# Designing a minibinder for a PemK/MazF family toxin

The target is a type II toxin-antitoxin system PemK/MazF family toxin from Burkholderiales.

Target sequence: MRGDLVTIATQGDLGKPRPALVIQSDLFHEHPTLTVLPVTGTLVSAPLLRVTVHATPENGLQKTSQIMIDKAITVKQEKVGPAFGRLDANGLIEIERALAVFLGIAK

Starting binder: SEEALNIFMVALNVLGSVLERLSKLGPKATEADKEEARKLIEKLREKAKKFGDKDAEGMVDAIGKALLKSTSEALKALKVMIEAVVKNN

Co-folded model of the target and the binder:
């Protein structure tokens, strides 16, 4: 569901599960793939490409993390673990705005 | 490329979110909300054109035409496009 924080299985570095934010529209939840934004615990100063999210009980993050706006991936549903948390409505608005800026829609 | 496809998928999902919001608002949708959807569609068309993907460009055009009729028609057209993109990649 859009706004869920999940772990994804990747073939990349060491095969470690990675946290990710679901941005897939709920109208398309039946599709075999899911579009997500990776979540990193490595904080950098890149305000157009990174959205900082503080840990809360609701989002299930263990520490302050960043959503990687420019690194979207589309993965098969079978590679997606159960949701461990959820971003609140204000956080989703911030993500949508950052995506719109990145896509060149909002100046 | 894989990165370009992922960026395209992001744009499609943002458009889906915007169109869903317009649908829920109905007559209360603001001009800013409608303009956001139109800008997303134009940006998608530009990206499809840059890729030289005439099928994608045609499907984005279909979404734009469907939006002139209703938000519901635009959502149906968007779903068709997402299914086609996923199947072909």
């Amino acid at each position: 569901m859009r706004g869920d924080l999940v772990t994804i299985a990747t073939q990349g570095d060491l095969g470690k599960p990675r946290p990710a934010l679901v941005i897939q529209s709920d109208l398309f939840h039946e599709h075999p793939t899911l579009t997500v934004l990776p979540v990193t615990g490595t904080l950098v100063s890149a305000p157009l490409l990174r959205v900082t999210v503080h840990a809360t009980p609701e989002n299930g993050l263990q520490k302050t993390s960043q959503i990687m706006i420019d690194k979207a991936i589309t993965v098969k549903q079978e590679k997606v673990g159960p949701a461990f948390g959820r971003l609140d409505a204000n956080g989703l608005i911030e993500i949508e705005r950052a995506l719109a800026v990145f896509l060149g829609i909002a100046k | 490329s894989e990165e370009a496809l992922n960026i395209f998928m992001v744009a499609l999902n943002v458009l889906g979110s915007v169109l869903e919001r317009l649908s829920k608002l109905g007559p209360k949708a603001t001009e800013a909300d409608k303009e956001e959807a139109r800008k997303l569609i134009e940006k998608l068309r530009e990206k499809a054109k840059k890729f030289g993907d005439k099928d994608a460009e045609g499907m984005v055009d279909a979404i734009g035409k469907a939006l002139l009729k209703s938000t519901s028609e635009a959502l149906k057209a968007l779903k068709v496009m997402i299914e086609a993109v996923v199947k072909n990649n």

All structures and binding effects here, however plausible, are computed predictions and have not been measured.

## Helix 1 and the tip of helix 4

Variant A11→G + V14→S, modelled against the target, shows no appreciable change in affinity. In binder helix 1, A11 rests against target L103 and V14 against target L99. Glycine and serine only graze this hydrophobic patch, and binder V10 also loses L99. These small nonpolar contacts seem dispensable here. The starting design remains the parent, the best design so far, on which the next variant is built.

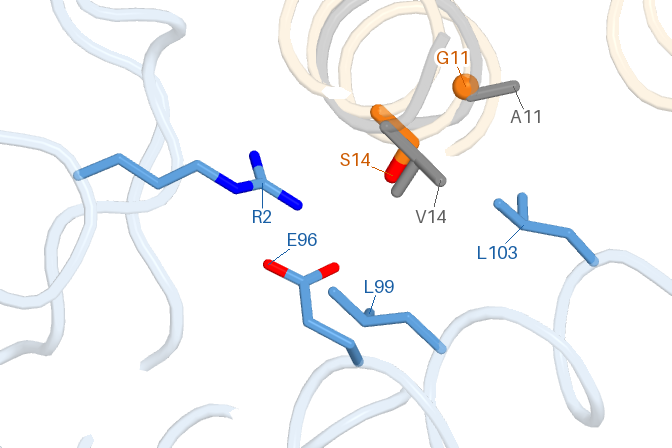
A11→G + V14→S near target R2, E96, L99 and L103, with old side chains in gray, new ones in orange and target residues in blue. The close-ups each come from a single predicted structure, whose polar contacts are dashed; the text goes by what most predictions agree on, which may be fewer bonds.

The predicted binding outcome for V85→T + V86→A, compared with the parent, is a gain. Near the end of binder helix 4, T85 just reaches target H31, where valine had no steady partner. V86 meets target P32, whereas A86 fits against both H31 and P32. A smaller side chain may let the helix settle against this loop, though the two effects cannot be separated. Both substitutions are carried forward.

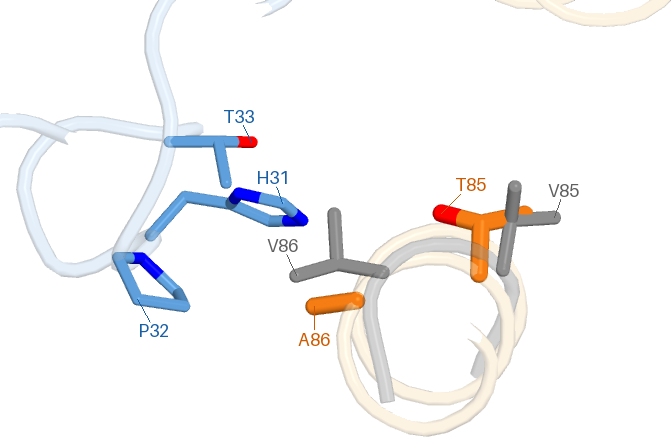
V85→T + V86→A beside target H31, P32 and T33.

N13→L + K43→Q versus the parent: a large predicted advantage to the parent. The variant has no reliable bound structure. In the parent, N13 on helix 1 hydrogen-bonds to target Q24, T35 and the backbone of S25, while K43 on helix 2 lies against target G104. Leucine's side chain cannot form hydrogen bonds, which is a likely cause, although K43→Q may contribute.

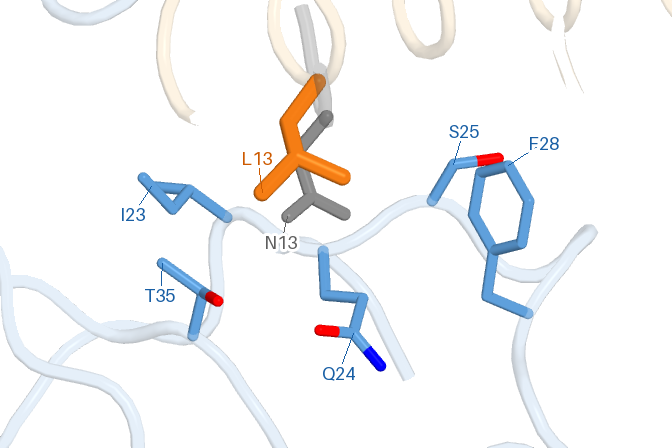
N13→L among target I23, Q24, S25, F28 and T35.

Variant N89→Q leaves computed affinity about the same. The binder's terminal asparagine only brushes target T33 and T74, and the longer glutamine reaches a hydrogen bond with T33. An exposed bond may do little more than replace one with water. The parent is retained.

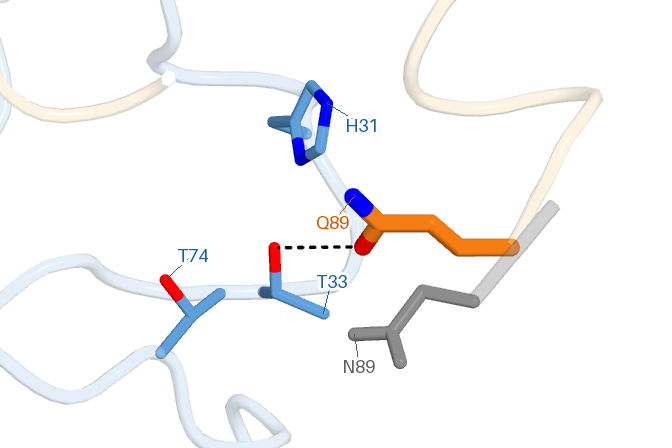
N89→Q near target H31, T33 and T74.

## Contacts with target F28 and F102

For N13→S + K39→F + I82→F + A86→S, the predicted outcome is a large loss. No dependable complex emerges, so only the parent's contacts can guide us. Serine is probably too short to reproduce N13's hydrogen bonds, and phenylalanine may crowd the space I82 fills beside target F28 and H31. K39's contact with target I105 and A86's fit at H31 and P32 are also at stake.

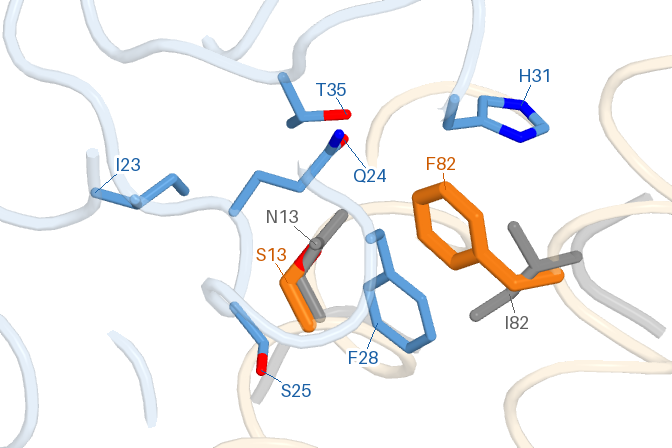
N13→S and I82→F with target I23, Q24, S25, F28, H31 and T35.

I7→M + L78→A versus the parent: the parent leads by a wide margin in predicted binding. The variant cannot be placed with confidence. In the parent, I7 on helix 1 touches target F102, and L78 on helix 4 touches target F28. Alanine removes much of a hydrophobic side chain and methionine is more flexible than isoleucine, so either could loosen the fit.

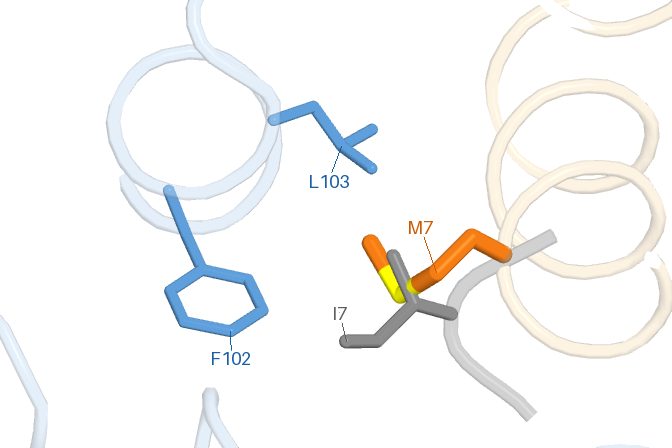
I7→M beside target F102 and L103.

Variant I7→P + A86→K shows a loss in modelled affinity. P7 gives up target F102 and scarcely reaches L103, while neighbouring binder N6 loses its backbone hydrogen bond to target A72. K86 keeps alanine's partners, target H31 and P32. Proline lacks the backbone NH that a helix uses, so distortion of helix 1 is a reasonable suspect.

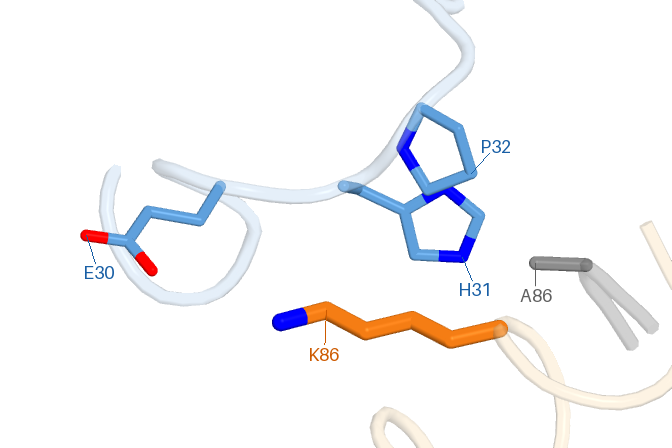
A86→K beside target E30, H31 and P32.

The computed binding outcome for L12→M + K39→G + E83→K + N89→Q is a gain. On helix 1, M12 lies against target F28, which leucine hardly reached, and binder M9 joins it. Q89 hydrogen-bonds to target H31 and T33. G39 gives up target I105, and K83 only skims target E30, where glutamate had no steady contact. Since N89→Q alone made little difference, better coverage of the F28 ring is an attractive but unproven explanation. All four substitutions enter the parent.

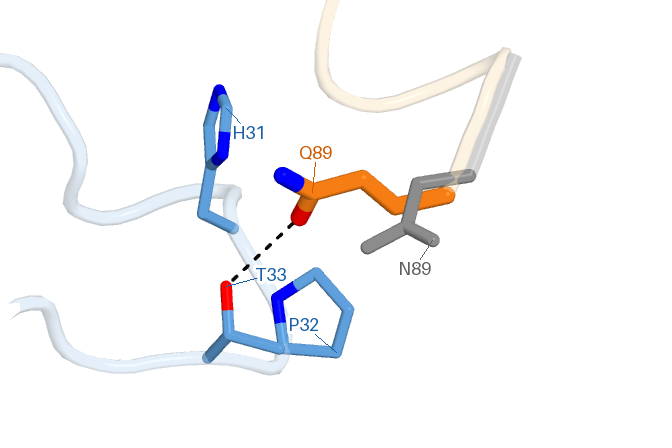
N89→Q near target H31, P32 and T33, with the old binder laid onto the new pose.

## Around target L27 and E96

M12→K + R21→K versus the parent: predicted binding strongly favors the parent. No trustworthy bound arrangement is found. K12 puts a charge where methionine covered target F28. K21 keeps the positive charge of the helix 1 arginine that forms a salt bridge with target E96, but has less reach and different hydrogen-bond geometry. Either change could be responsible.

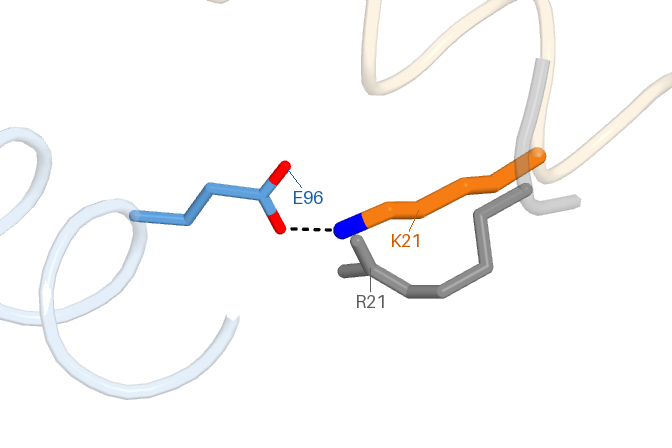
R21→K opposite target E96.

Variant G16→P + L75→Y shows a large drop in predicted affinity. Both original residues, G16 on helix 1 and L75 on helix 4, touch target L27 only lightly, and the variant yields no credible complex. Such faint contacts do not explain the result. Proline may disrupt the middle of helix 1, or tyrosine may be too bulky.

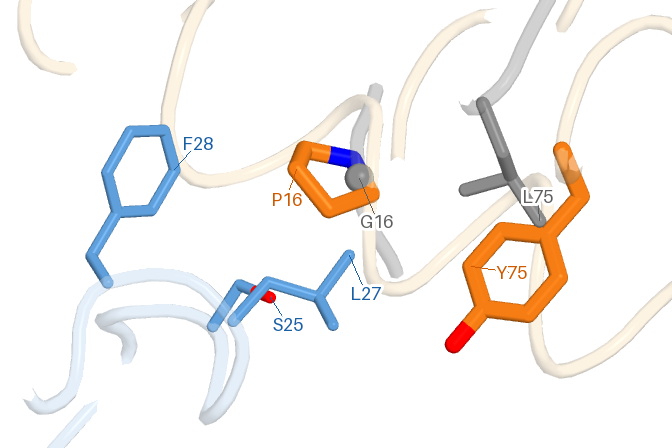
G16→P + L75→Y near target S25, L27 and F28.

For K79→D, the modelled binding outcome is a loss. Lysine on helix 4 lies along target L27, which the shorter aspartate hardly reaches. The contact between binder V10 and target L99 also disappears, as does the hydrogen bond from binder S17 to target R2. Lysine's long hydrocarbon stem probably suits a leucine neighbour better than a carboxylate held close to the backbone.

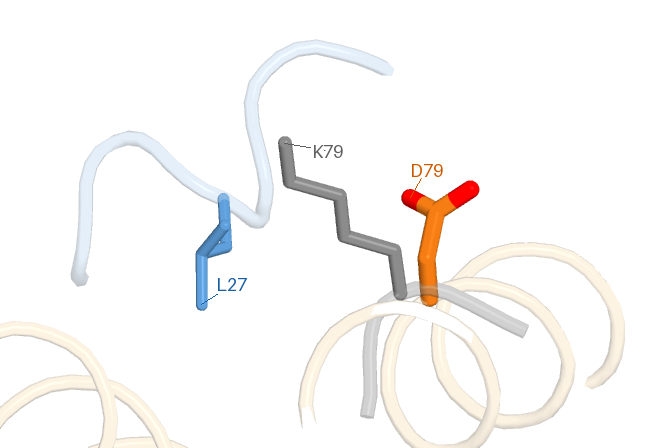
K79→D beside target L27.

L5→F + S17→V versus the parent: a large predicted advantage to the variant. On helix 1, F5 settles against target T74, where leucine had no steady contact, and adjacent binder N6 gains a hydrogen bond to the T74 backbone. V17 trades serine's hydrogen bonds to target R2 and E96 for close contact with R2 and S25. Even polar residues offer carbon surfaces, and covering them may be worth more than exposed hydrogen bonds. The pair is carried forward, with the credit undivided.

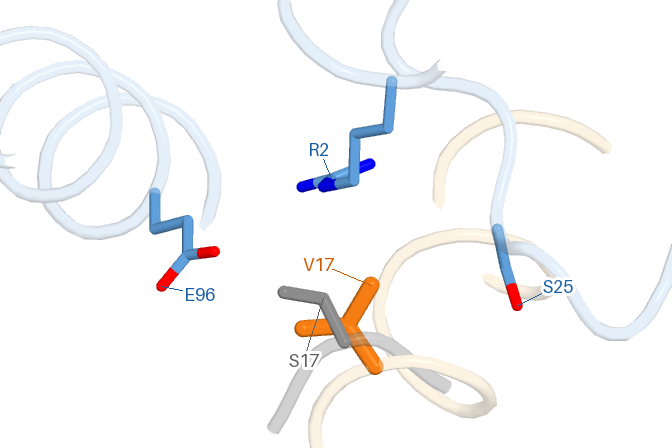
S17→V among target R2, S25 and E96.

## Helices 1 and 4 along the target's 23–32 loop

Variant M12→L + V17→S + A86→V + Q89→N shows a large loss in computed affinity. All four positions return to their starting residues. L12 still meets target F28, and V86 still meets H31 and P32, but the backbone hydrogen bond from position 86 to H31 is gone. S17 exchanges target R2 and S25 for a hydrogen bond to E96, and N89 lets go of target P32 and T33. F5 remains, so it evidently cannot sustain the predicted gains alone.

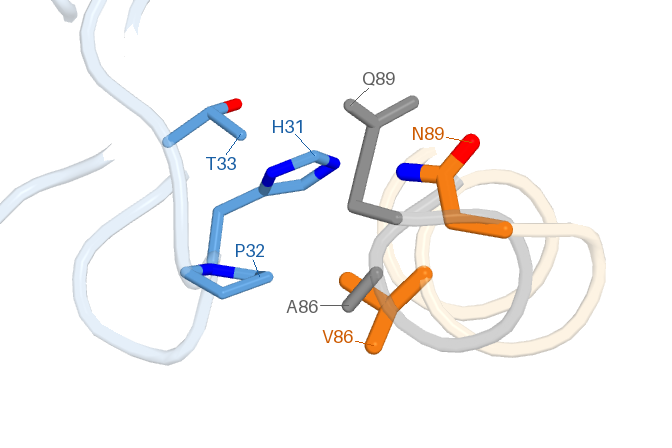
A86→V + Q89→N beside target H31, P32 and T33.

The predicted outcome for V10→L + V17→I + I82→P + Q89→F is a large loss. L10 keeps target I23 and trades L103 for A72, L99 and F102. I17 keeps valine's partners, and F89 spreads along target T33 and T74 through K76. However, P82 loses target L27 and puts proline inside helix 4, while binder N6, I7 and M9 lose their respective contacts with target A72, F102 and F28. Broader contact may not compensate for a strained helix or a shifted fit.

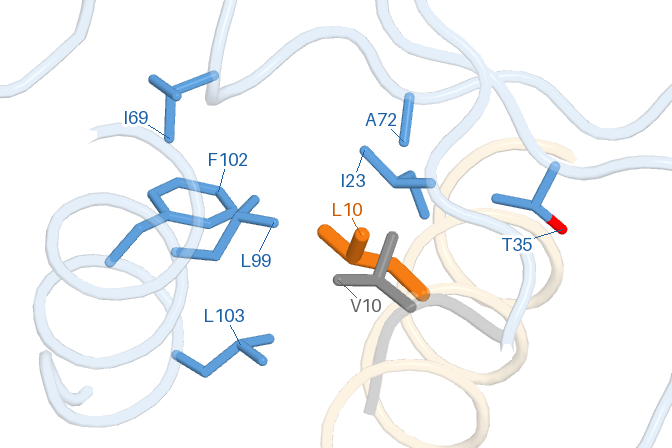
V10→L among target I23, T35, I69, A72, L99, F102 and L103.

I7→T + E20→K + L40→F + A86→L versus the parent: the parent is far ahead in predicted binding. K20 turns an unfavorable approach to target D26 into a salt bridge, and F40 keeps target I105. But T7 loses target F102, and L86 shifts toward target F28, giving up P32 and the backbone hydrogen bond to H31. Binder K43 also loses target L103. Any benefit from the charge pair appears to be outweighed.

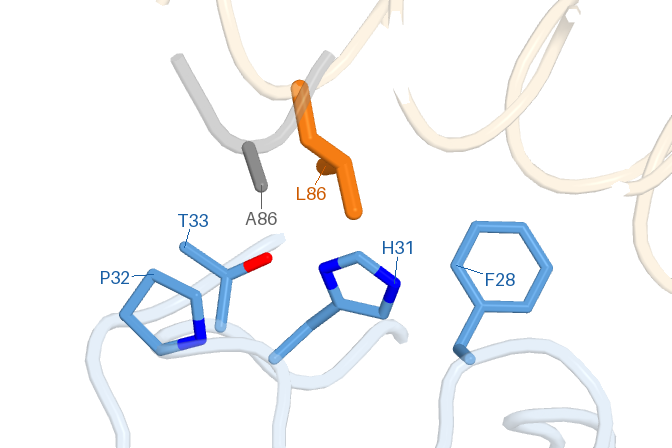
A86→L near target F28, H31, P32 and T33.

Variant I82→V shows a loss in predicted affinity. Isoleucine on helix 4 spans target L27 and F28. Valine, one carbon smaller, keeps F28 and the backbone hydrogen bond to H31, and it leans on H31 but no longer reaches L27. Nearby, binder T85 loses its hydrogen bond to H31 and Q89 loses target T33. This isolated change suggests that isoleucine's reach helps seat the end of the helix.

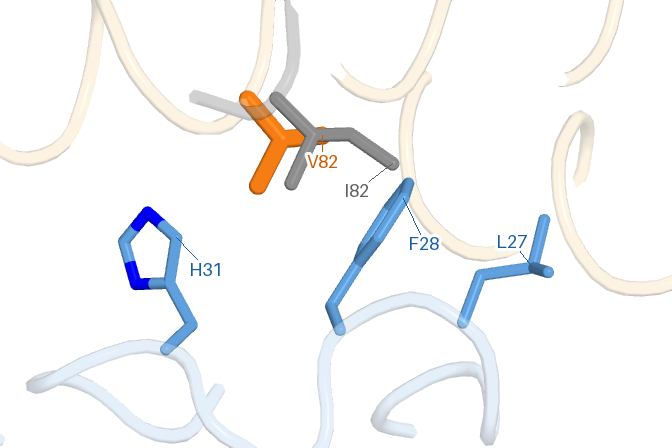
I82→V beside target L27, F28 and H31.

For F5→R + I7→T + L75→M + L78→M, the computed binding outcome is a large loss. R5 abandons target T74, and T7 again loses target F102. On helix 4, M75 keeps target L27 while M78 moves from L27 to F28. Binder A86 loses P32 and its backbone hydrogen bond to H31. Replacing two hydrophobic contacts on helix 1 with polar residues is a plausible cause, though the methionines may share the cost.

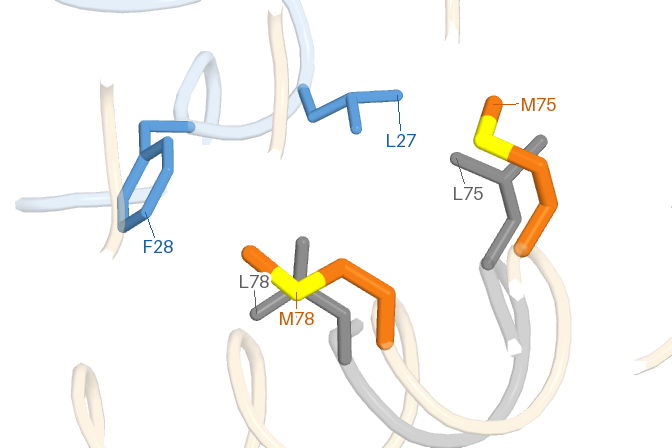
L75→M + L78→M beside target L27 and F28.

## Helix 2 and target I105

E36→L versus the parent: the predicted binding advantage goes to the variant. Glutamate on helix 2 only skirts target A100 and I105, whereas leucine rests against I105. A nonpolar side chain probably suits this surface better than a carboxylate. Helix 1 adjusts, with V10 exchanging target L103 for L99, A11 leaving L103 and I7 leaving F102. The variant prevails even though binder D33 now approaches the like-charged target E96, and L36 is kept.

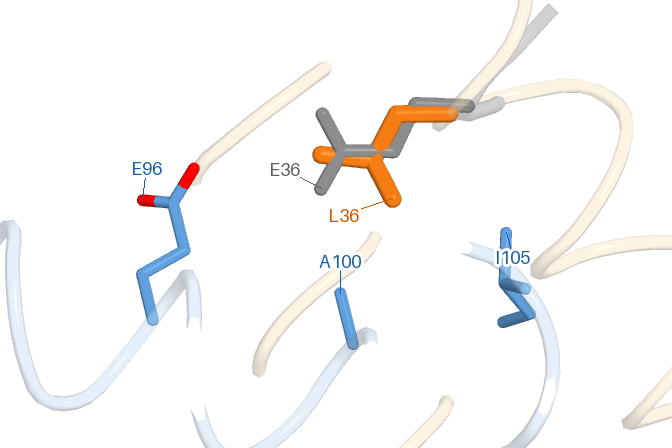
E36→L near target E96, A100 and I105.

## What the target wants from a binder

The best design overall carries L5→F + L12→M + S17→V + E36→L + K39→G + E83→K + V85→T + V86→A + N89→Q. Its interface is modelled with confidence, and it is predicted to bind far better than the start.

Final binder: SEEAFNIFMVAMNVLGVVLERLSKLGPKATEADKELARGLIEKLREKAKKFGDKDAEGMVDAIGKALLKSTSEALKALKVMIKATAKNQ

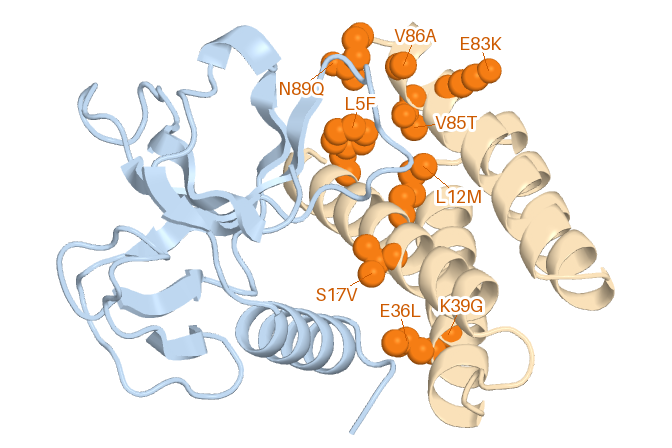
The whole final complex, with the target in pale blue, the binder in pale orange and side chains that differ from the start as orange spheres.

The predictions favor hydrophobic cover for target L27 and F28, supplied by binder M9, M12, L75, L78 and I82. They also favor F5 against target T74, V17 against target R2 and S25, and leucine at binder position 36, joining L40 against target I105. Only the preferences for I82 over valine, K79 over aspartate and L36 over glutamate rest on single substitutions.

Among the polar contacts, the models favor keeping binder N6 at the backbone of target A72 and T74, N13 at target Q24 and S25, and R21 opposite target E96. Beside target H31 and P32, they favor threonine at binder position 85 and a small alanine at 86.

The predictions discourage proline within the binding helices, larger residues at 86, and replacement of N13 or I7, although this evidence comes from combined substitutions and I7 ends with no steady target contact. A new hydrogen bond or salt bridge does not by itself ensure a predicted gain, so it should not come at the expense of close nonpolar fit.